A minibinder against a bacterial polymer-forming cytoskeletal protein

The most distinctive residue of the site was a phenylalanine at the end of a target strand, the last of three in a stretch where polar side chains alternate with mostly hydrophobic ones. The target was a bacterial polymer-forming cytoskeletal protein, and the binder had 94 residues. All structures and outcomes here were computed, with each predicted complex judged at its interface, and none was measured.

Target sequence: MKKPKDEINAFLGKDTEFEGKFSFTGAVRIDGKLSGEIFSNGTLIVGESAIIKSQIHVAEMIISGEVHGDIFAEKKIEITVPGKLFGNIQTPKLVLEEGVIFEGNCKMKDLKEEKKKDPDLSPKKTEGLSILK

Starting binder: SSEAARRFVEGLREAGIRVEKFDVEPEFKDNRVYIPLDLEVYTPSGRKNSYSGKAIRPAPEIVEDPLEIARLKSLYLKEFLESLLELVKMASSQ

Backbone model:
Amino acid sequence: MKKPKDEINAFLGKDTEFEGKFSFTGAVRIDGKLSGEIFSNGTLIVGESAIIKSQIHVAEMIISGEVHGDIFAEKKIEITVPGKLFGNIQTPKLVLEEGVIFEGNCKMKDLKEEKKKDPDLSPKKTEGLSILK
Amino acid sequence: SSEAARRFVEGLREAGIRVEKFDVEPEFKDNRVYIPLDLEVYTPSGRKNSYSGKAIRPAPEIVEDPLEIARLKSLYLKEFLESLLELVKMASSQ
């Protein structure tokens, strides 16, 4: 009984770095080094060899590599060994496998609930992932 | 317009993906190949996906021979576009 292999073709082999902006749908796996911005309504899979330094907005994220930056995930963030996440995250569901590293803040409230707080007359700030430090 | 770029666009077209913008031209500097990318596509379902930036890959050793540099640029471009084709196809399947 073989569990499904990663059928998603890996992007950015271990020797390749990418700097830029990705806007996509569907599921994407990254195995190389990427910096910049990622925006998607789909799933981002960060392979074990990946190093990501980005602001990230996705529906779901599965992290087995190293991620630095702020992440907004509309549905779920999952970190699996040997994954490492350094930064602030916002997601309604966070799953951490035993032995992973997460260093930062996690806000698990619905983003729309934040917008319902008392209007303070100076509603700055709260632009996506910037809700935490 | 290299052969790798032509095959890339053909591969997208065969998958029903329409290319709105595609610009790529590899460069070699500081013993690295740089591949600037500006790609915009429409998925078969009509959604627009975009990919911009640059890929950077070091040569495996110091390379100064112009023929070897040209070969490396061609090889790295081909490998990058093959990987990108699969990514764009997967990202466009929804």

That phenylalanine was the target's F24. The binder's fourth and fifth strands ran alongside the target, with S50, S52, K54 and I56 making backbone hydrogen bonds to target S23, K21, E19 and E17, respectively. The binder's second helix lay against target F11, F18, F24 and V28. Each round altered the best design so far, the template, and was compared with it.

The first round made E86->Q, which ranked about level with the template. On the binder's second helix, the glutamate had only grazed target N9. The neutral glutamine rested against target I8, while binder S83 gained contacts with target F11 and L12. These brought no net advantage, and the change was not kept.

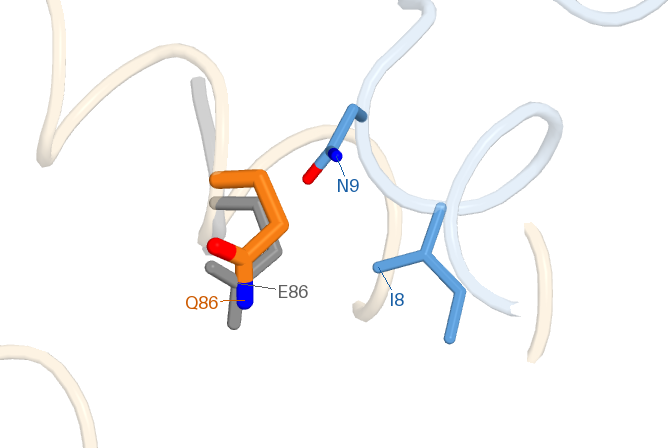
E86->Q near target I8 and N9, with the old side chain gray, the new one orange and the target's residues blue. Dashes in these pictures mark polar contacts in a single prediction; the text goes by what most predictions agree on, which may be fewer bonds.

Next came S50->F/L84->Q, which ranked far lower. Binder S50 had paired with the backbone of target S23, and L84 on the helix had packed against target F11. The variant could not be placed on the target with confidence. A bulky ring on the pairing strand or a polar amide at a hydrophobic contact could each have been responsible.

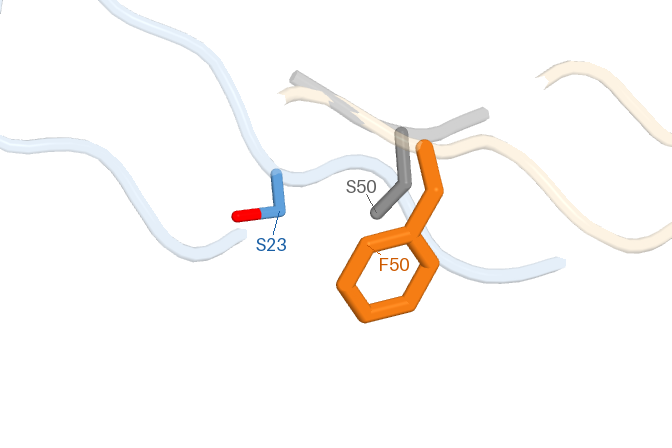
S50->F beside target S23, with the variant laid onto the earlier pose.

G53->R/L87->S was far inferior by the score. Binder G53, between the two pairing strands, had skimmed target F18, E19 and G20, while L87 had covered target F11 and V28. No reliable pose emerged. Arginine may have crowded the strands, and serine would leave a hydrophobic patch uncovered, but the effects could not be separated.

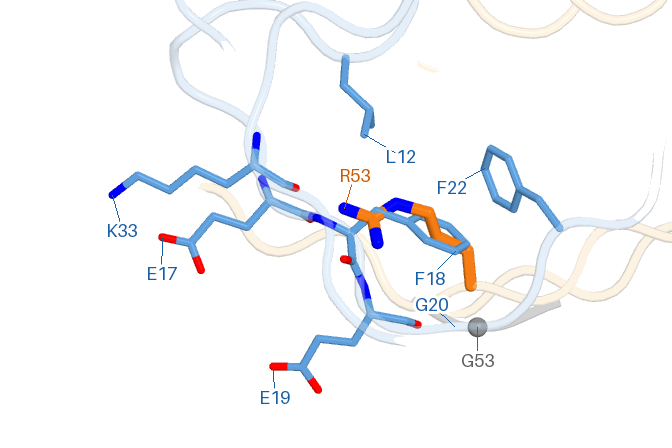
G53->R near target F18, E19 and G20, with the variant laid onto the earlier pose.

With S83->E the design ranked higher. The serine on the binder's helix had hydrogen-bonded to the backbone of target A10. Glutamate packed against target F11 and bonded to the backbone of L12, and binder R57 gained a contact with target K14. The longer side chain plausibly offered methylenes to the ring while its carboxylate reached a backbone amide. This became the template.

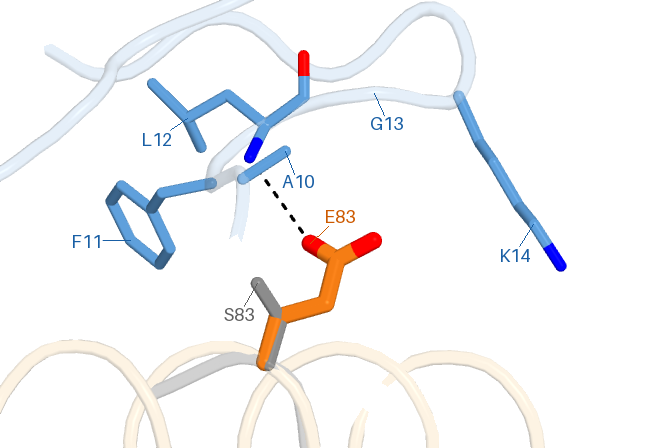
S83->E beside target A10, F11 and L12.

The following round, R47->E/Y51->F, was superior by the score. Both positions lay on the binder's fourth strand, and both kept their partners: residue 47 stayed against target T25, and the ring at 51 against target F22 and F24. Binder R57 lost its contact with target K14. The charge reversal and the removal of a hydroxyl left no obvious explanation in these contacts. Both changes were carried forward.

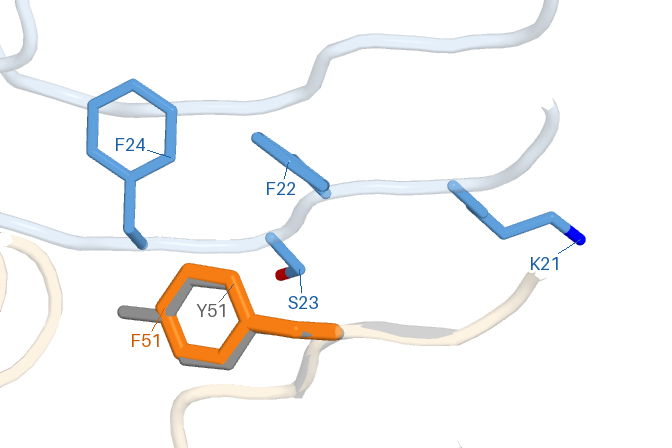
Y51->F beside target F22 and F24.

S50->P ranked far below the template. The binder's backbone pairing with target S23 disappeared, and the proline found no lasting partner. Binder N49 and F51 also came off target F24, and K54 stopped packing on target E19. Proline has no amide hydrogen to donate and fits poorly within a sheet, which probably explains why the damage spread along the strand.

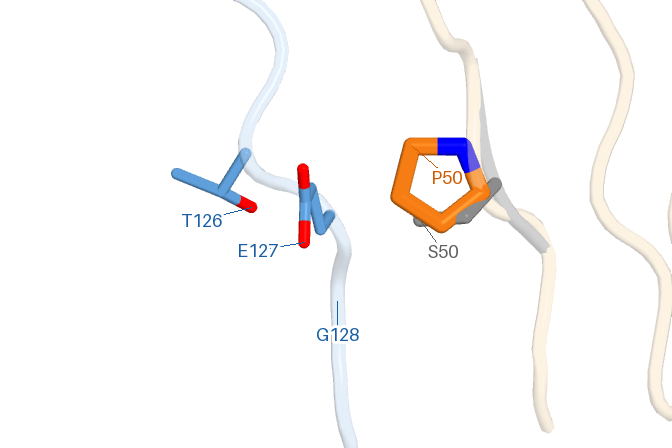
S50->P with target T126, E127 and G128, the old binder laid onto the new pose.

F51->Y, restoring the original residue, left the ranking essentially unchanged. Tyrosine lay against target F22 and F24 just as phenylalanine had. Binder F80 and E83 gained packing on target L12, while K54 and E86 lost theirs on target E19 and N9. Either ring evidently served, which suggested that the earlier gain owed more to E47. The template kept F51.

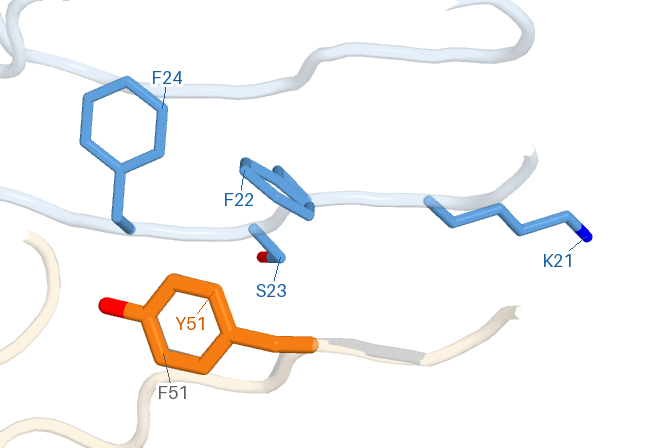
F51->Y beside target F22 and F24.

The pair L37->M/N49->Y proved far inferior by the score. L37, on the binder's third strand, had packed against target F18, a contact methionine did not hold. In the template, binder N49 lay on target F24 and hydrogen-bonded to both the backbone and side chain of T25. Tyrosine kept the packing and the backbone bond but lost the other bond, and binder F51 and A91 both left F24. The larger ring may have displaced its neighbors.

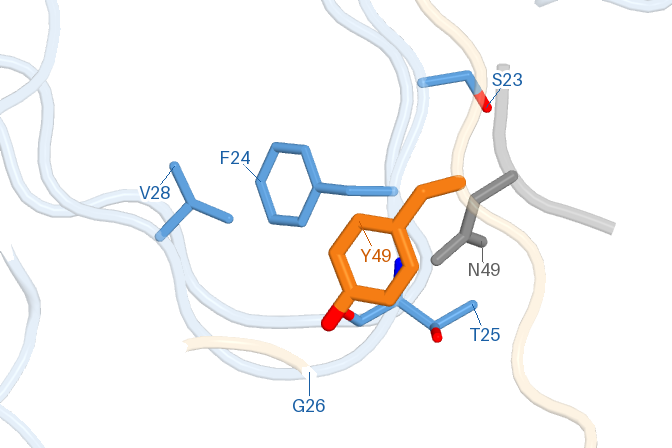
N49->Y near target F24, T25 and V28.

N49->Y was then made alone, and it ranked far lower. The asparagine's contacts with target F24 and T25 gave way to a complex with no dependable pose. Tyrosine was therefore enough to cause a large drop, though this did not show the methionine to be harmless. A compact amide seemed suited to a spot that combined tight packing with hydrogen bonding.

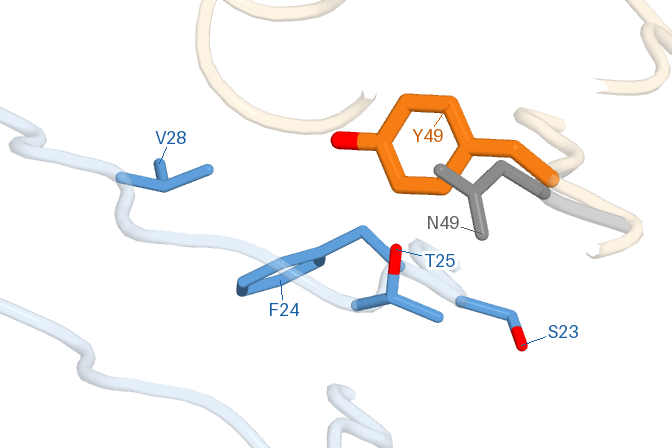
N49->Y near target F24 and T25, with the variant laid onto the earlier pose.

By the score, S92->L was far inferior to the template. This position near the end of the binder's helix only brushed target T25, whether it held serine or leucine. The added hydrophobic bulk found nothing substantial to pack against, but the contacts did not account for so large a drop.

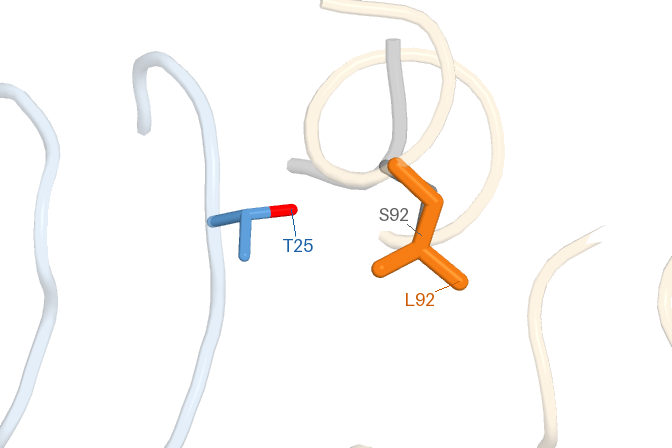
S92->L near target T25.

E27->A/L72->V ranked higher. Neither binder position, 27 on the second strand or 72 on the second helix, had a persistent target contact before or after. Elsewhere, binder M90 gained packing on target A27, and E86 lost its contact with target N9. The smaller side chains may have subtly altered how the binder sat, but neither could be credited individually. Both entered the template.

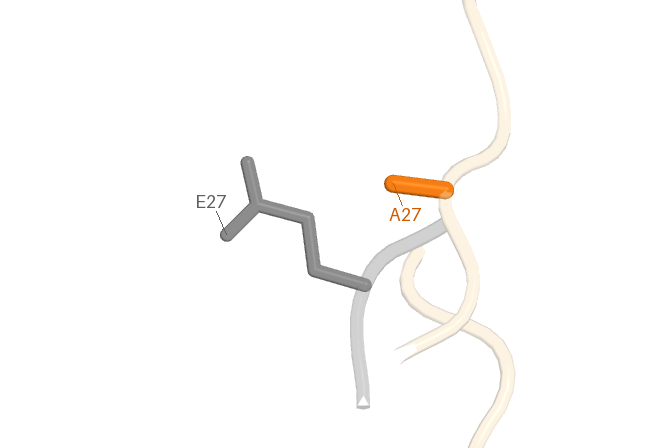
E27->A, with no target residue close enough to be drawn.

A91->F sent the design far lower in the ranking. The alanine, late in the binder's helix, had packed on target F24 and made backbone hydrogen bonds with target G26 and A27. Phenylalanine reached F24 and V28 but lost those bonds. Binder N49 also lost a bond to target T25, F51 left F24, and M90 traded target A27 for I8. A methyl group apparently let the helix approach the target's loop more closely than a ring could.

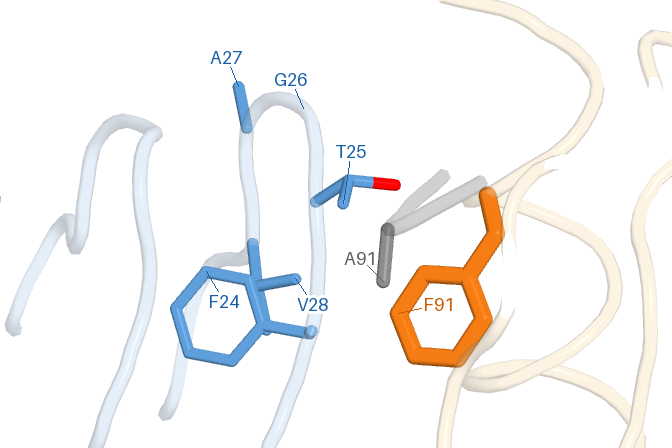
A91->F beside target F24, G26, A27 and V28.

For G53->A/I56->E, the result was far inferior by the score. Binder G53 had sat lightly against target F18 through G20, and I56, on the fifth strand, had paired with the backbone of target E17. The variant's placement was uncertain. Even a methyl might have been too much at 53, or the new glutamate might have been repelled by target E17 and E19.

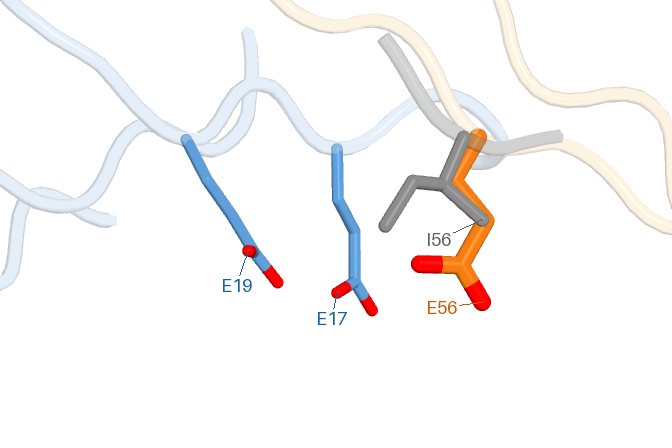
I56->E near target E17 and E19, with the variant laid onto the earlier pose.

F80->Y/S93->N ranked lower. F80 on the binder's helix had packed on target F18, whereas tyrosine made only glancing contact with target F11 and F18. In the binder's tail, asparagine gave up the serine's faint contact with target G26. Binder M90 and A91 also lost their contacts with target A27. A hydroxyl may have been unwelcome among the rings, although the tail change could also have loosened the helix end.

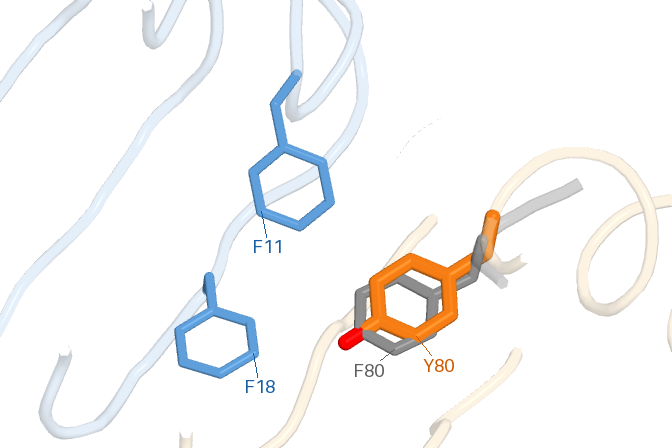
F80->Y near target F11 and F18.

The design carrying A55->I/E83->Y ranked far lower. On the binder's fifth strand, isoleucine kept the alanine's contact with target F18 and added F11. Binder E83 by now only grazed target L12, while tyrosine packed on target A10 and F11 and bonded to the F11 backbone. Binder F51 also reached F11, but it and N49 left target F24, and L37 left F18. The added bulk seemed to gain contacts around F11 at the expense of the established ones.

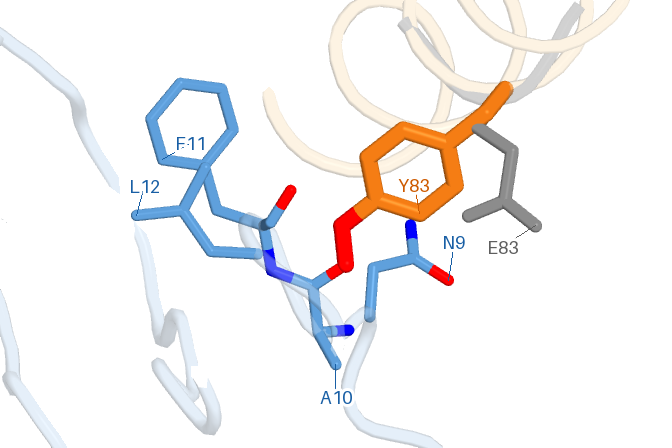
E83->Y near target A10, F11 and L12, with the old binder laid onto the new pose.

E83->K/Q94->M was inferior by the score. Lysine exchanged the glutamate's light contact with target L12 for equally light ones with target I8, A10 and F11. At the binder's C terminus, methionine brushed target G26 and A27 instead of T25 and G26, and binder M90 lost its packing on target R29. A preference for negative charge at 83 would fit the earlier rounds, but the accompanying change left that unproven.

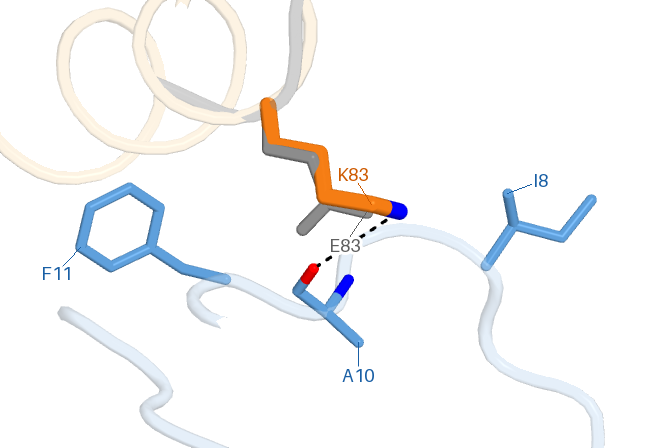
E83->K near target I8, A10 and F11, with the old binder laid onto the new pose.

N49->F/G53->L ranked far lower than the template. Phenylalanine packed on target F24 and V28 but lacked the asparagine's hydrogen bonds to T25, and leucine pressed on target G20 and F22 where glycine had hardly made contact. The binder shifted, and its K48 now bonded to target T25. Binder L37 left target F18, F51 left F24, and K54 lost its salt bridge to target E19. The two larger side chains had probably pushed the binder out of its close fit.

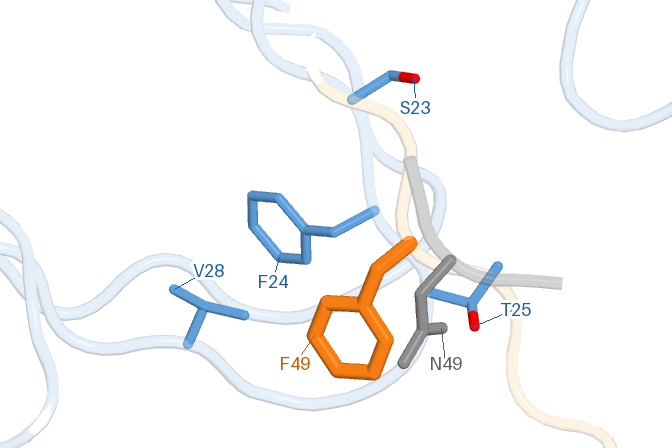
N49->F near target F24, T25 and V28, with the old binder laid onto the new pose.

The best design overall was the template carrying E27->A/R47->E/Y51->F/L72->V/S83->E. It ranked far higher than the start, and its interface was predicted with confidence.

Final binder: SSEAARRFVEGLREAGIRVEKFDVEPAFKDNRVYIPLDLEVYTPSGEKNSFSGKAIRPAPEIVEDPLEIARVKSLYLKEFLEELLELVKMASSQ

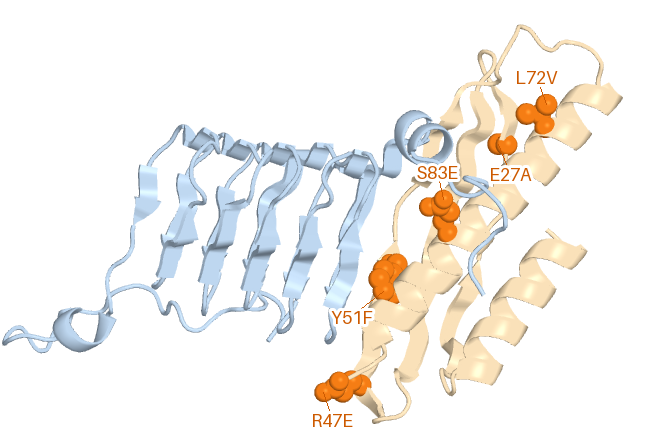
The whole final complex, with the target pale blue, the binder pale orange and the side chains that differ from the start as orange spheres.

The predictions favored a binder that paired with the target's strand from E17 to S23 through the backbones of its own residues 50, 52, 54 and 56, with K54 adding a salt bridge to target E19. Beside that pairing they favored hydrophobic cover: binder L37, A55 and F80 on target F18, phenylalanine or tyrosine at 51 on target F22 and F24, L87 on target F22 and V28, and M90 across target A27 to R29. At the loop following F24, they favored binder N49 and E47 hydrogen-bonding to target T25, and a small A91 that let the helix backbone reach target G26 and A27. Glutamate was the preferred residue at binder position 83, although its contact was light in the final model.

The predictions disfavored proline at binder position 50, aromatic rings at 49 and 91, and leucine at 92. Every replacement of binder G53 also ranked far lower, though always alongside another change. Overall, they favored preserving the strand pairing and the snug fit around target F24 over adding bulk to reach new contacts.